# Fitting a nanobody to a DUF1801 domain

How does a protein grip a surface that is both greasy and charged? This site, on a DUF1801 domain-containing protein from Alphaproteobacteria, mixes a tryptophan and other nonpolar side chains with arginines and lysines. A binder must cover the nonpolar parts without stranding the charges away from water. Every structure and binding effect here is computed rather than measured.

The target: MVDNVENFRARIDPQSLDTVDALRALIERSHSGLTERIKWNAPSFAVGDEDRITLGVERSGGVRVVFHRGAKPRSSEGFSFQDSAGIARWLAPDRGIVIFRNREDVEERAEAFLDLCTRWLAATS

The starting nanobody: QVKLEESGGGSVQTGGSLRLTCAASGRGFSRYIIGWFRQAPGKEREFVSGITSNGGSTGYADSVKGRFTISRDNAKNTVDLQMNSLKPEDTAIYYCAAAEDGRMIDFADDIAYWGQGTQVTVSS

The two are predicted to dock like this:
Amino acid sequence: MVDNVENFRARIDPQSLDTVDALRALIERSHSGLTERIKWNAPSFAVGDEDRITLGVERSGGVRVVFHRGAKPRSSEGFSFQDSAGIARWLAPDRGIVIFRNREDVEERAEAFLDLCTRWLAATS
Amino acid sequence: QVKLEESGGGSVQTGGSLRLTCAASGRGFSRYIIGWFRQAPGKEREFVSGITSNGGSTGYADSVKGRFTISRDNAKNTVDLQMNSLKPEDTAIYYCAAAEDGRMIDFADDIAYWGQGTQVTVSS
């Protein structure tokens, strides 16, 4: 059962854990007042009660980061957001995905990722 | 690869109950997050309920909380949705959905496999 972040961390392989923890650290630095919880067996970061960034471990061992505006149905009409560094793949104006292969990949793109998280959380607060 | 088949749909009166079953064929069902979506005529498909691969966590749309209960039996490769206190607005085609672990079952774009759907009709 995965009901908290420590249980999640205990269940994944060491390489994925290393990558996840590096990403969690950057996300935590990007915005004050984040709440981390488990959503659908993976760490999710919320502002208030609204989830905004959710992680997932890929079968390949990489880690997926999803930028989103929660589960509620909502129109993307009038919402826009610019991923200046272009590091995410955007499936909708308010849903983007970045996949990191391992911790080295996180470190190589850390500055751009931190900036993306900061801007995303500011835009969706 | 997983194939999903829904059963248990039908017609009931307001206040009635139905139990939907999503049966899976193929290996790997126990690794998937399973959920139910529904689609009323002229509306977009909307999330109803979901359950994690190990059954440890469940989620519900606000409109069904307290009335619907999701459960799974990985030995039988089934997920059930018990629907109580049904209302006319619950009338829809109900779809079983499967997402890979680490995906968001409550987001339709993350769904890897869909069932064919089963009709639920709730009359006044």
């Amino acid at each position: 059962m995965v009901d908290n972040v420590e249980n999640f961390r205990a269940r994944i392989d060491p390489q994925s854990l290393d990558t996840v923890d590096a990403l969690r650290a950057l996300i935590e630095r990007s915005h004050s007042g984040l709440t981390e919880r488990i959503k659908w067996n993976a760490p999710s970061f919320a502002v208030g009660d609204e989830d905004r960034i959710t992680l997932g471990v890929e079968r390949s061992g990489g880690v997926r980061v999803v930028f989103h505006r929660g589960a509620k149905p909502r129109s993307s009409e009038g919402f826009s957001f610019q991923d200046s560094a272009g590091i995410a793949r955007w499936l909708a104006p308010d849903r983007g995905i970045v996949i990191f292969r391992n911790r080295e990949d996180v470190e190589e793109r850390a500055e751009a990722f931190l900036d993306l998280c900061t801007r995303w959380l500011a835009a969706t607060s | 690869q997983v194939k999903l088949e829904e059963s248990g749909g039908g017609s009931v009166q307001t206040g009635g109950s139905l139990r939907l079953t999503c049966a899976a064929s193929g290996r790997g069902f126990s690794r998937y997050i399973i959920g139910w979506f529904r689609q009323a005529p002229g509306k977009e498909r909307e999330f109803v309920s979901g359950i994690t691969s190990n059954g440890g966590s469940t989620g519900y749309a606000d409109s069904v909380k307290g009335r619907f209960t999701i459960s799974r039996d990985n030995a039988k490769n089934t997920v059930d949705l018990q629907m109580n206190s049904l209302k006319p607005e619950d009338t829809a085609i109900y779809y079983c959905a499967a997402a890979e672990d680490g995906r968001m079952i409550d987001f339709a774009d993350d769904i890897a496999y869909w069932g064919q759907g089963t009709q639920v009709t709730v009359s006044s």

Numbering is sequential along each chain, following no antibody scheme. Swaps are always in the binder, and CDR1, CDR2 and CDR3 are its binding loops.

## Round 1: asparagine 54 to histidine, glutamate 100 to aspartate

Q: Does the His54/Asp100 variant hold the target more tightly?

A: Seemingly not; its predicted grip stays similar. In CDR2, Asn54 grazes target Met1 and Val2, whereas histidine finds no steady partner. In CDR3, Asp100 turns a glancing contact with target Arg59 into a salt bridge, but binder Gly102 loses its backbone hydrogen bond to target Arg64. Gain and loss may cancel. The starting design remains the running best.

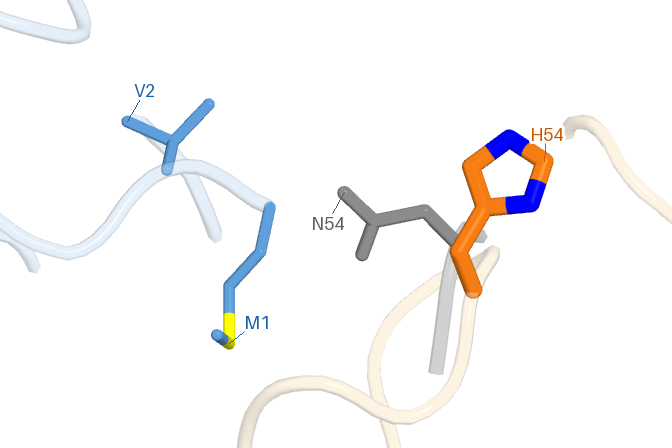
Asparagine 54 to histidine near target Met1 and Val2, with the old side chain gray, the new orange and target residues blue. Dashes in these pictures mark polar contacts in a single prediction; a bond that most other predictions lack is treated as absent in the text.

## Round 2: glycine 56 to leucine, isoleucine 105 to methionine, aspartate 106 to serine

Q: What happens to affinity when these swaps are introduced?

A: Predicted affinity falls sharply, and no reliable binding arrangement emerges. Gly56 in CDR2 only brushes target Met1, but CDR3's Ile105 and Asp106 both rest against target Trp40, with Asp106 also hydrogen-bonding to it. Reshaping both may unsettle that grip. None of the swaps is kept.

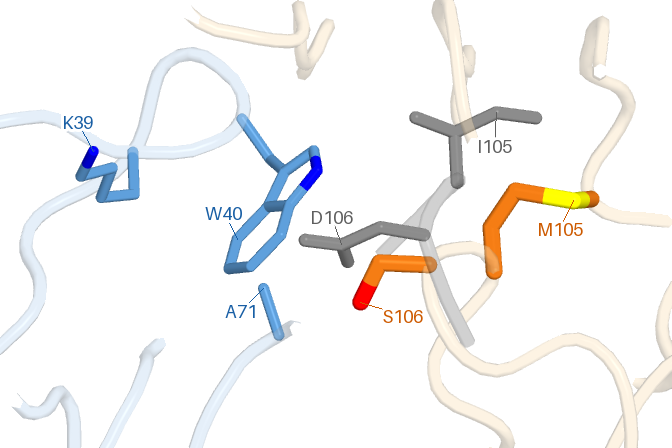
Aspartate 106 to serine and isoleucine 105 to methionine, with target Lys39, Trp40 and Ala71.

## Round 3: isoleucine 33 to leucine, aspartate 106 to glutamate

Q: Carrying Leu33 and Glu106, how would the binder fare?

A: Likely better than the running best. In CDR1, leucine lies against target Trp40 as isoleucine does. Glu106 keeps aspartate's contacts with target Trp40 and Ala71 and adds a salt bridge to Lys39, plausibly through its longer reach. Binder Asp109 also pairs with target Arg95. Both swaps carry forward.

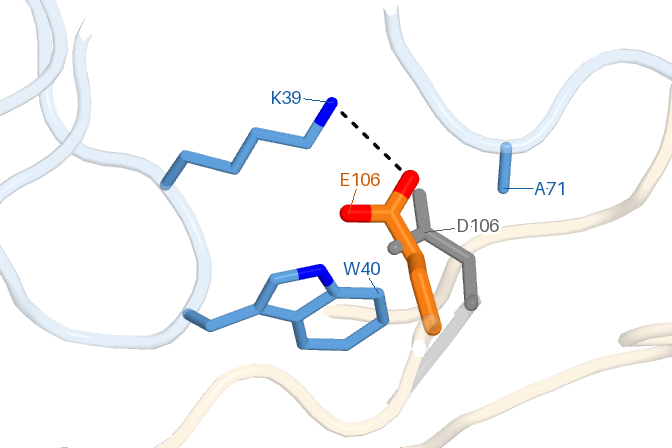
Aspartate 106 to glutamate, with target Lys39, Trp40 and Ala71.

## Round 4: glycine 56 to tyrosine, isoleucine 105 to phenylalanine, phenylalanine 107 to leucine

Q: How would you describe this trio's impact on binding?

A: Strongly negative, by prediction, with no trustworthy fit. CDR3's Phe107 lies against target His68, Gly70 and Arg95, and leucine lacks its flat face. New rings at 56 and 105 might also crowd target Met1 and Trp40. Any could be responsible; all are dropped.

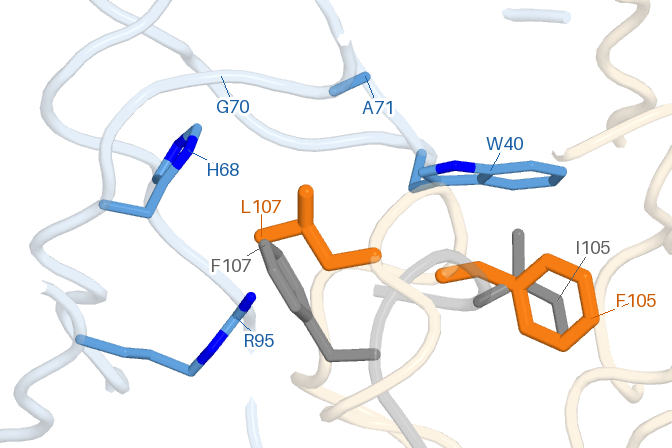
Phenylalanine 107 to leucine and isoleucine 105 to phenylalanine, with target Trp40, His68, Gly70, Ala71 and Arg95.

## Round 5: threonine 52 to serine, arginine 103 to lysine

Q: Does the Ser52/Lys103 variant show enhanced affinity?

A: Yes, predicted affinity is enhanced, though the contacts hardly explain why. In CDR2, Ser52 only skims target Trp40 and Asn41, where threonine sits snugly. In CDR3, Lys103 gives up arginine's salt bridge to target Glu58 and its packing against Arg64, yet stays near Arg64's like charge. Binder Ser57 does gain a hydrogen bond to the Trp40 backbone. Both swaps join the running best.

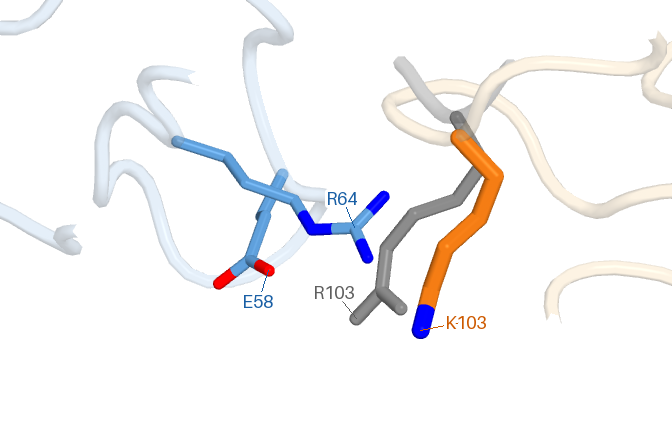
Arginine 103 to lysine, with target Glu58 and Arg64.

## Round 6: isoleucine 34 to methionine, glutamate 100 to aspartate

Q: What verdict would you give Met34 with Asp100?

A: Favourable; predicted binding goes up. Position 34 in CDR1 has no lasting target contact either way, while Asp100 again bridges to target Arg59. Target Asn41 gains packing from binder Leu33 and backbone hydrogen bonds from Ser53 and Asp101. Since Asp100 brings no net gain in round 1, its value may depend on accompanying swaps. Both are kept.

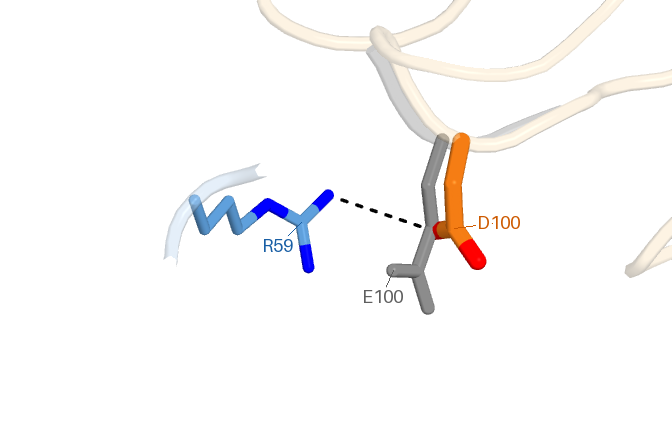
Glutamate 100 to aspartate, with target Arg59.

## Round 7: arginine 31 to histidine, phenylalanine 107 to aspartate

Q: Does the His31/Asp107 variant grip more tightly?

A: Seemingly not; its predicted grip loosens greatly, leaving no dependable placement. Histidine should ease repulsion between CDR1's Arg31 and target Arg59. Aspartate, however, removes the ring covering target His68, Gly70 and Arg95, which seems the likelier cost. The pair is discarded.

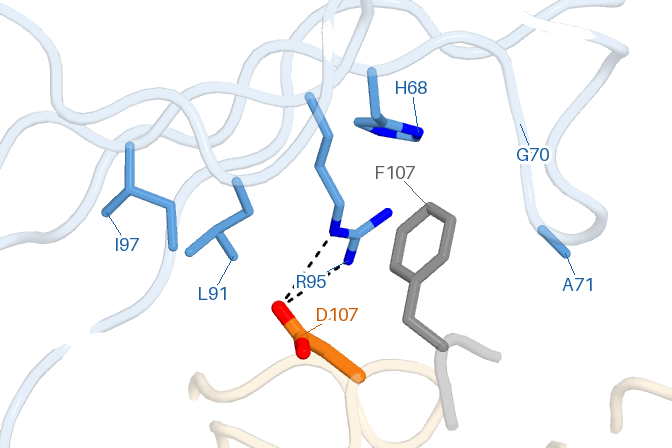
Phenylalanine 107 to aspartate, with target His68, Gly70, Ala71, Leu91, Arg95 and Ile97.

## Round 8: isoleucine 51 to methionine, glycine 55 to arginine, lysine 103 to tyrosine

Q: What do these swaps do to affinity?

A: Computed affinity drops steeply, and the binder's position becomes uncertain. CDR2's Ile51 and Gly55 merely graze target Trp40 and Met1 respectively, while Lys103 now leans on target Arg64. Losing glycine's flexibility or adding a ring at 103 could hurt, but neither is tested alone. Nothing carries forward.

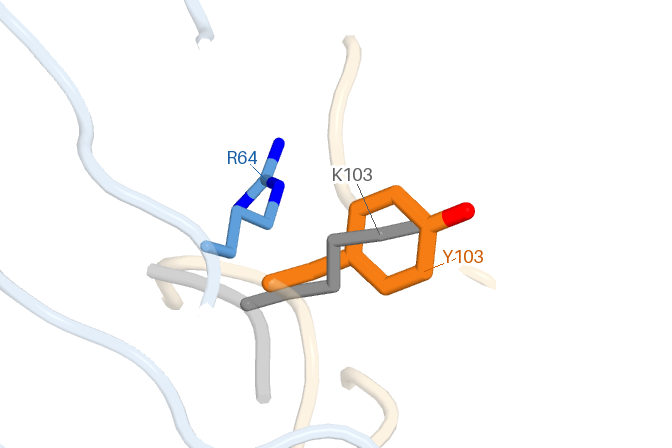
Lysine 103 to tyrosine, laid onto the earlier design's pose, with target Arg64.

## Round 9: serine 57 to glutamine, glycine 102 to lysine

Q: With Gln57 and Lys102, how would the binder compare?

A: Likely far worse than the running best, with no convincing complex. CDR2's Ser57 hydrogen-bonds to the target backbone at Ile38 and Trp40, a spacing glutamine may overshoot. Lysine also puts a positive charge where CDR3's Gly102 brushes target Arg64. Neither stays.

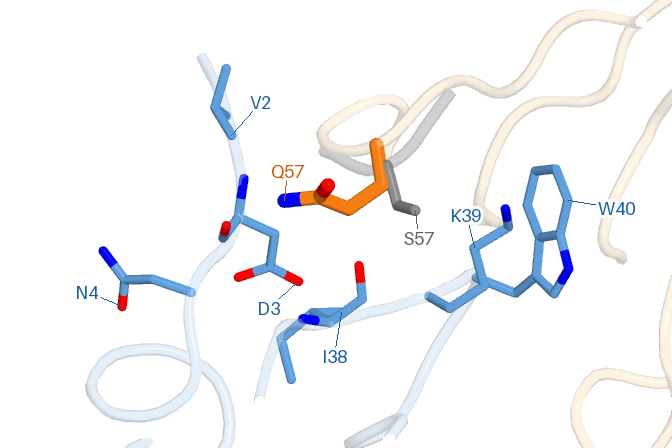
Serine 57 to glutamine, laid onto the earlier design's pose, with target Val2, Asp3, Asn4, Ile38, Lys39 and Trp40.

## Round 10: glycine 56 to arginine, serine 57 to asparagine, lysine 103 to tryptophan

Q: What impact do these swaps have on binding?

A: Very negative, most likely. Arg56 rests on target Met1 but loses glycine's backbone hydrogen bond with target Asp3. Asn57 forfeits serine's bonds to target Ile38 and Trp40, while Trp103, like lysine, lies against target Arg64. Binder Leu33 and Ser53 also let go of target Asn41. A loosened CDR2 may outweigh the polar contacts gained in CDR3. The running best stands.

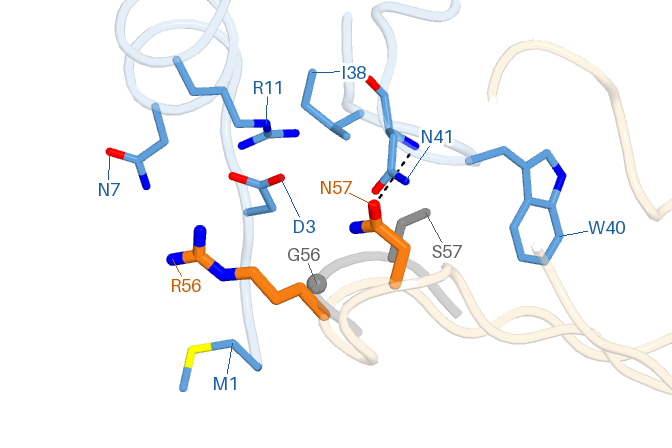
Serine 57 to asparagine and glycine 56 to arginine, with target Met1, Asp3, Asn7, Arg11, Ile38, Trp40 and Asn41.

## Round 11: asparagine 54 to lysine, serine 57 to valine

Q: Is affinity enhanced in the Lys54/Val57 variant?

A: No, predicted affinity is greatly diminished, and no credible fit appears. Valine lacks serine's hydroxyl for bonding to the target backbone, and lysine brings positive charge where Asn54 skims target Asp3 and Arg11. Every replacement of Ser57 so far accompanies a large drop, though always alongside other swaps. Both are dropped.

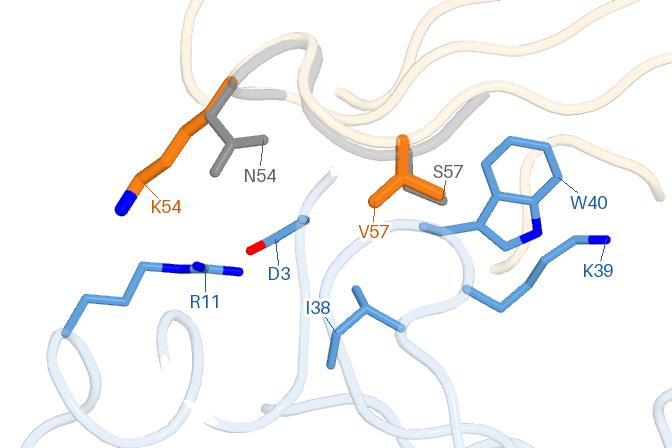
Serine 57 to valine and asparagine 54 to lysine, laid onto the earlier design's pose, with target Asp3, Arg11, Ile38, Lys39 and Trp40.

## Round 12: isoleucine 51 to valine, methionine 104 to isoleucine

Q: What is your verdict on Val51 with Ile104?

A: Unfavourable; predicted binding goes far down. Position 51 grazes target Trp40 either way. In CDR3, Ile104 keeps methionine's contacts with target Thr54, Val66 and His68 but not Trp40. Binder Gly56 and Ser57 lose their hydrogen bonds to target Asp3 and Ile38. Perhaps a branched side chain at 104 seats the binder differently. The pair is set aside.

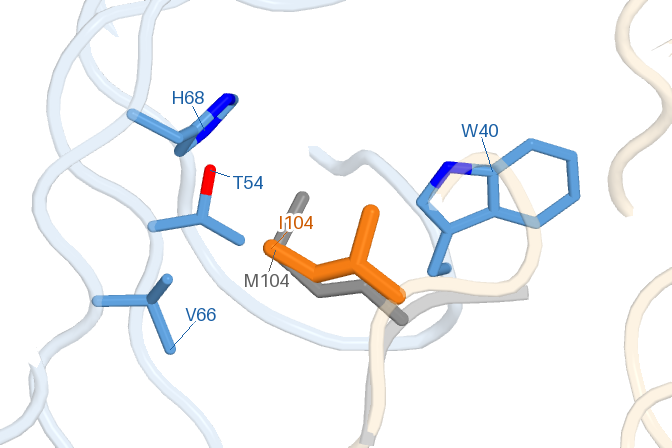
Methionine 104 to isoleucine, with target Trp40, Thr54, Val66 and His68.

## Round 13: arginine 31 to tryptophan, aspartate 109 to arginine

Q: Does the Trp31/Arg109 variant hold on more firmly?

A: Seemingly not; its predicted hold is far weaker, with no settled arrangement. CDR3's Asp109 forms a salt bridge with target Arg95, so arginine would presumably turn attraction into repulsion. Tryptophan removes a like charge near target Arg59 but adds bulk. Neither is kept.

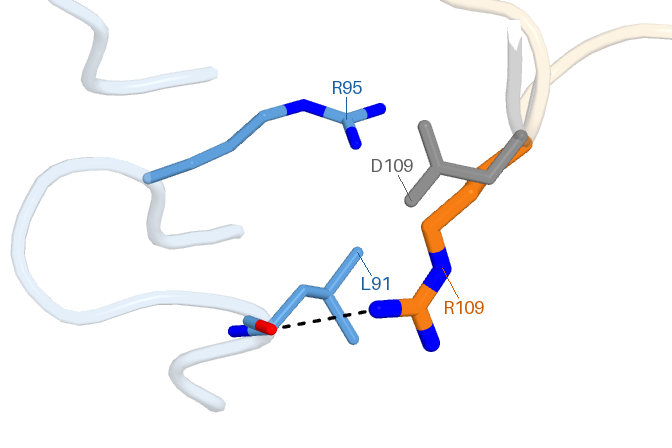
Aspartate 109 to arginine, with target Leu91 and Arg95.

## Round 14: arginine 31 to tyrosine, aspartate 109 to tyrosine

Q: What happens to affinity with tyrosine at both positions?

A: Predicted affinity falls a long way. Tyr31 only brushes target Asn41. Tyr109 lies against target Arg95 and hydrogen-bonds to it, but the salt bridge is gone. The binder shifts, pulling framework Phe47 and CDR2's Ser52 off target Trp40. As in round 13, the lost acid or the ring at 31 could be responsible. The running best is unchanged.

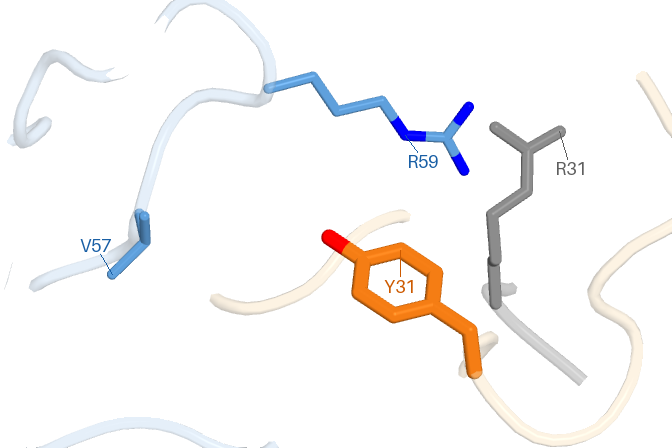
Arginine 31 to tyrosine, with target Val57 and Arg59.

## Round 15: arginine 31 to histidine, leucine 33 to isoleucine, isoleucine 51 to valine

Q: How would the binder fare with His31, Ile33 and Val51?

A: Likely better than the running best. His31 lightly touches target Arg59, plausibly relieving repulsion. Ile33 keeps leucine's packing against target Trp40 and Asn41, and Val51 still grazes Trp40. The gain comes despite Trp40 losing a hydrogen bond from binder Ser57 and packing from Met104. All three swaps stay, and the tolerance of His31 and Val51 points to Asp107 and Ile104 as the likelier problems in rounds 7 and 12.

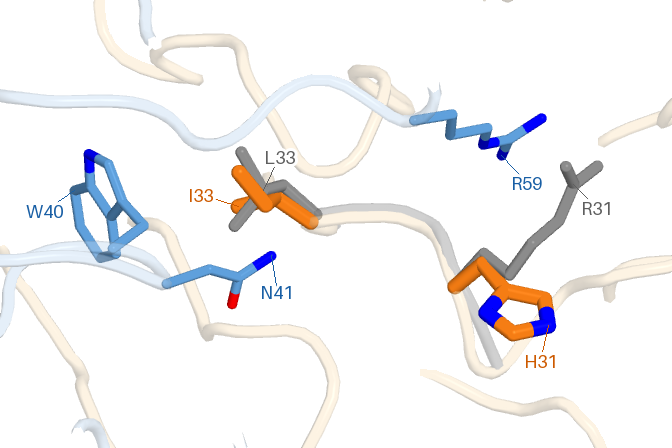
Leucine 33 to isoleucine and arginine 31 to histidine, with target Trp40, Asn41 and Arg59.

## The resulting design

The round 15 design is the best overall, predicted to bind far better than the start. It carries His31, Met34, Val51, Ser52, Asp100, Lys103 and Glu106, with position 33 back to isoleucine.

Its sequence: QVKLEESGGGSVQTGGSLRLTCAASGRGFSHYIMGWFRQAPGKEREFVSGVSSNGGSTGYADSVKGRFTISRDNAKNTVDLQMNSLKPEDTAIYYCAAADDGKMIEFADDIAYWGQGTQVTVSS

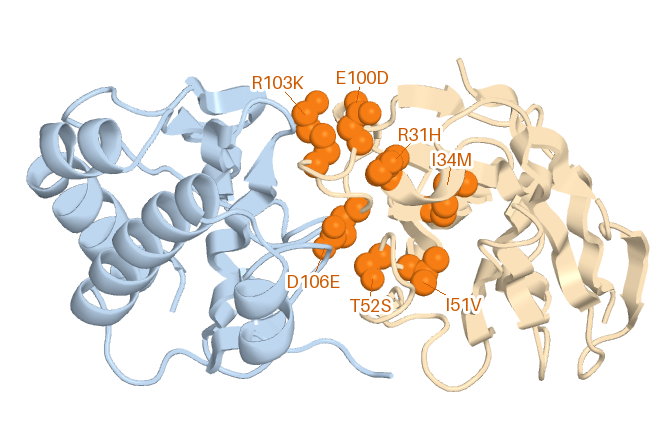
The whole final complex, target pale blue and binder pale orange, with side chains that differ from the start as orange spheres.

## What this target wants

The predictions favor enclosing target Trp40 with nonpolar side chains at binder positions 33, 47 and 105, joined by Ser52 and a hydrogen-bonding Glu106. They favor flexible methionine at 104 against target Thr54, Val66 and His68, and a phenylalanine ring at 107 against His68, Gly70 and Arg95. In CDR2, small residues suit the close approach: binder Ser53, Gly56 and Ser57 hydrogen-bond to target Asn41, Asp3 and Ile38 respectively.

They also favor acids opposite the target's positive charges: binder Asp100 and Asp101 at Arg59, Asp109 at Arg95, Asp110 at Arg64, and Asp62 at Lys72. Positive charge is not forbidden, since binder Lys103 persists beside target Arg64.

Although no swap is tested alone, the predictions argue against bulk at 55 to 57, branching at 104, large rings at 31 or 103, and giving up either the ring at 107 or the acid at 109.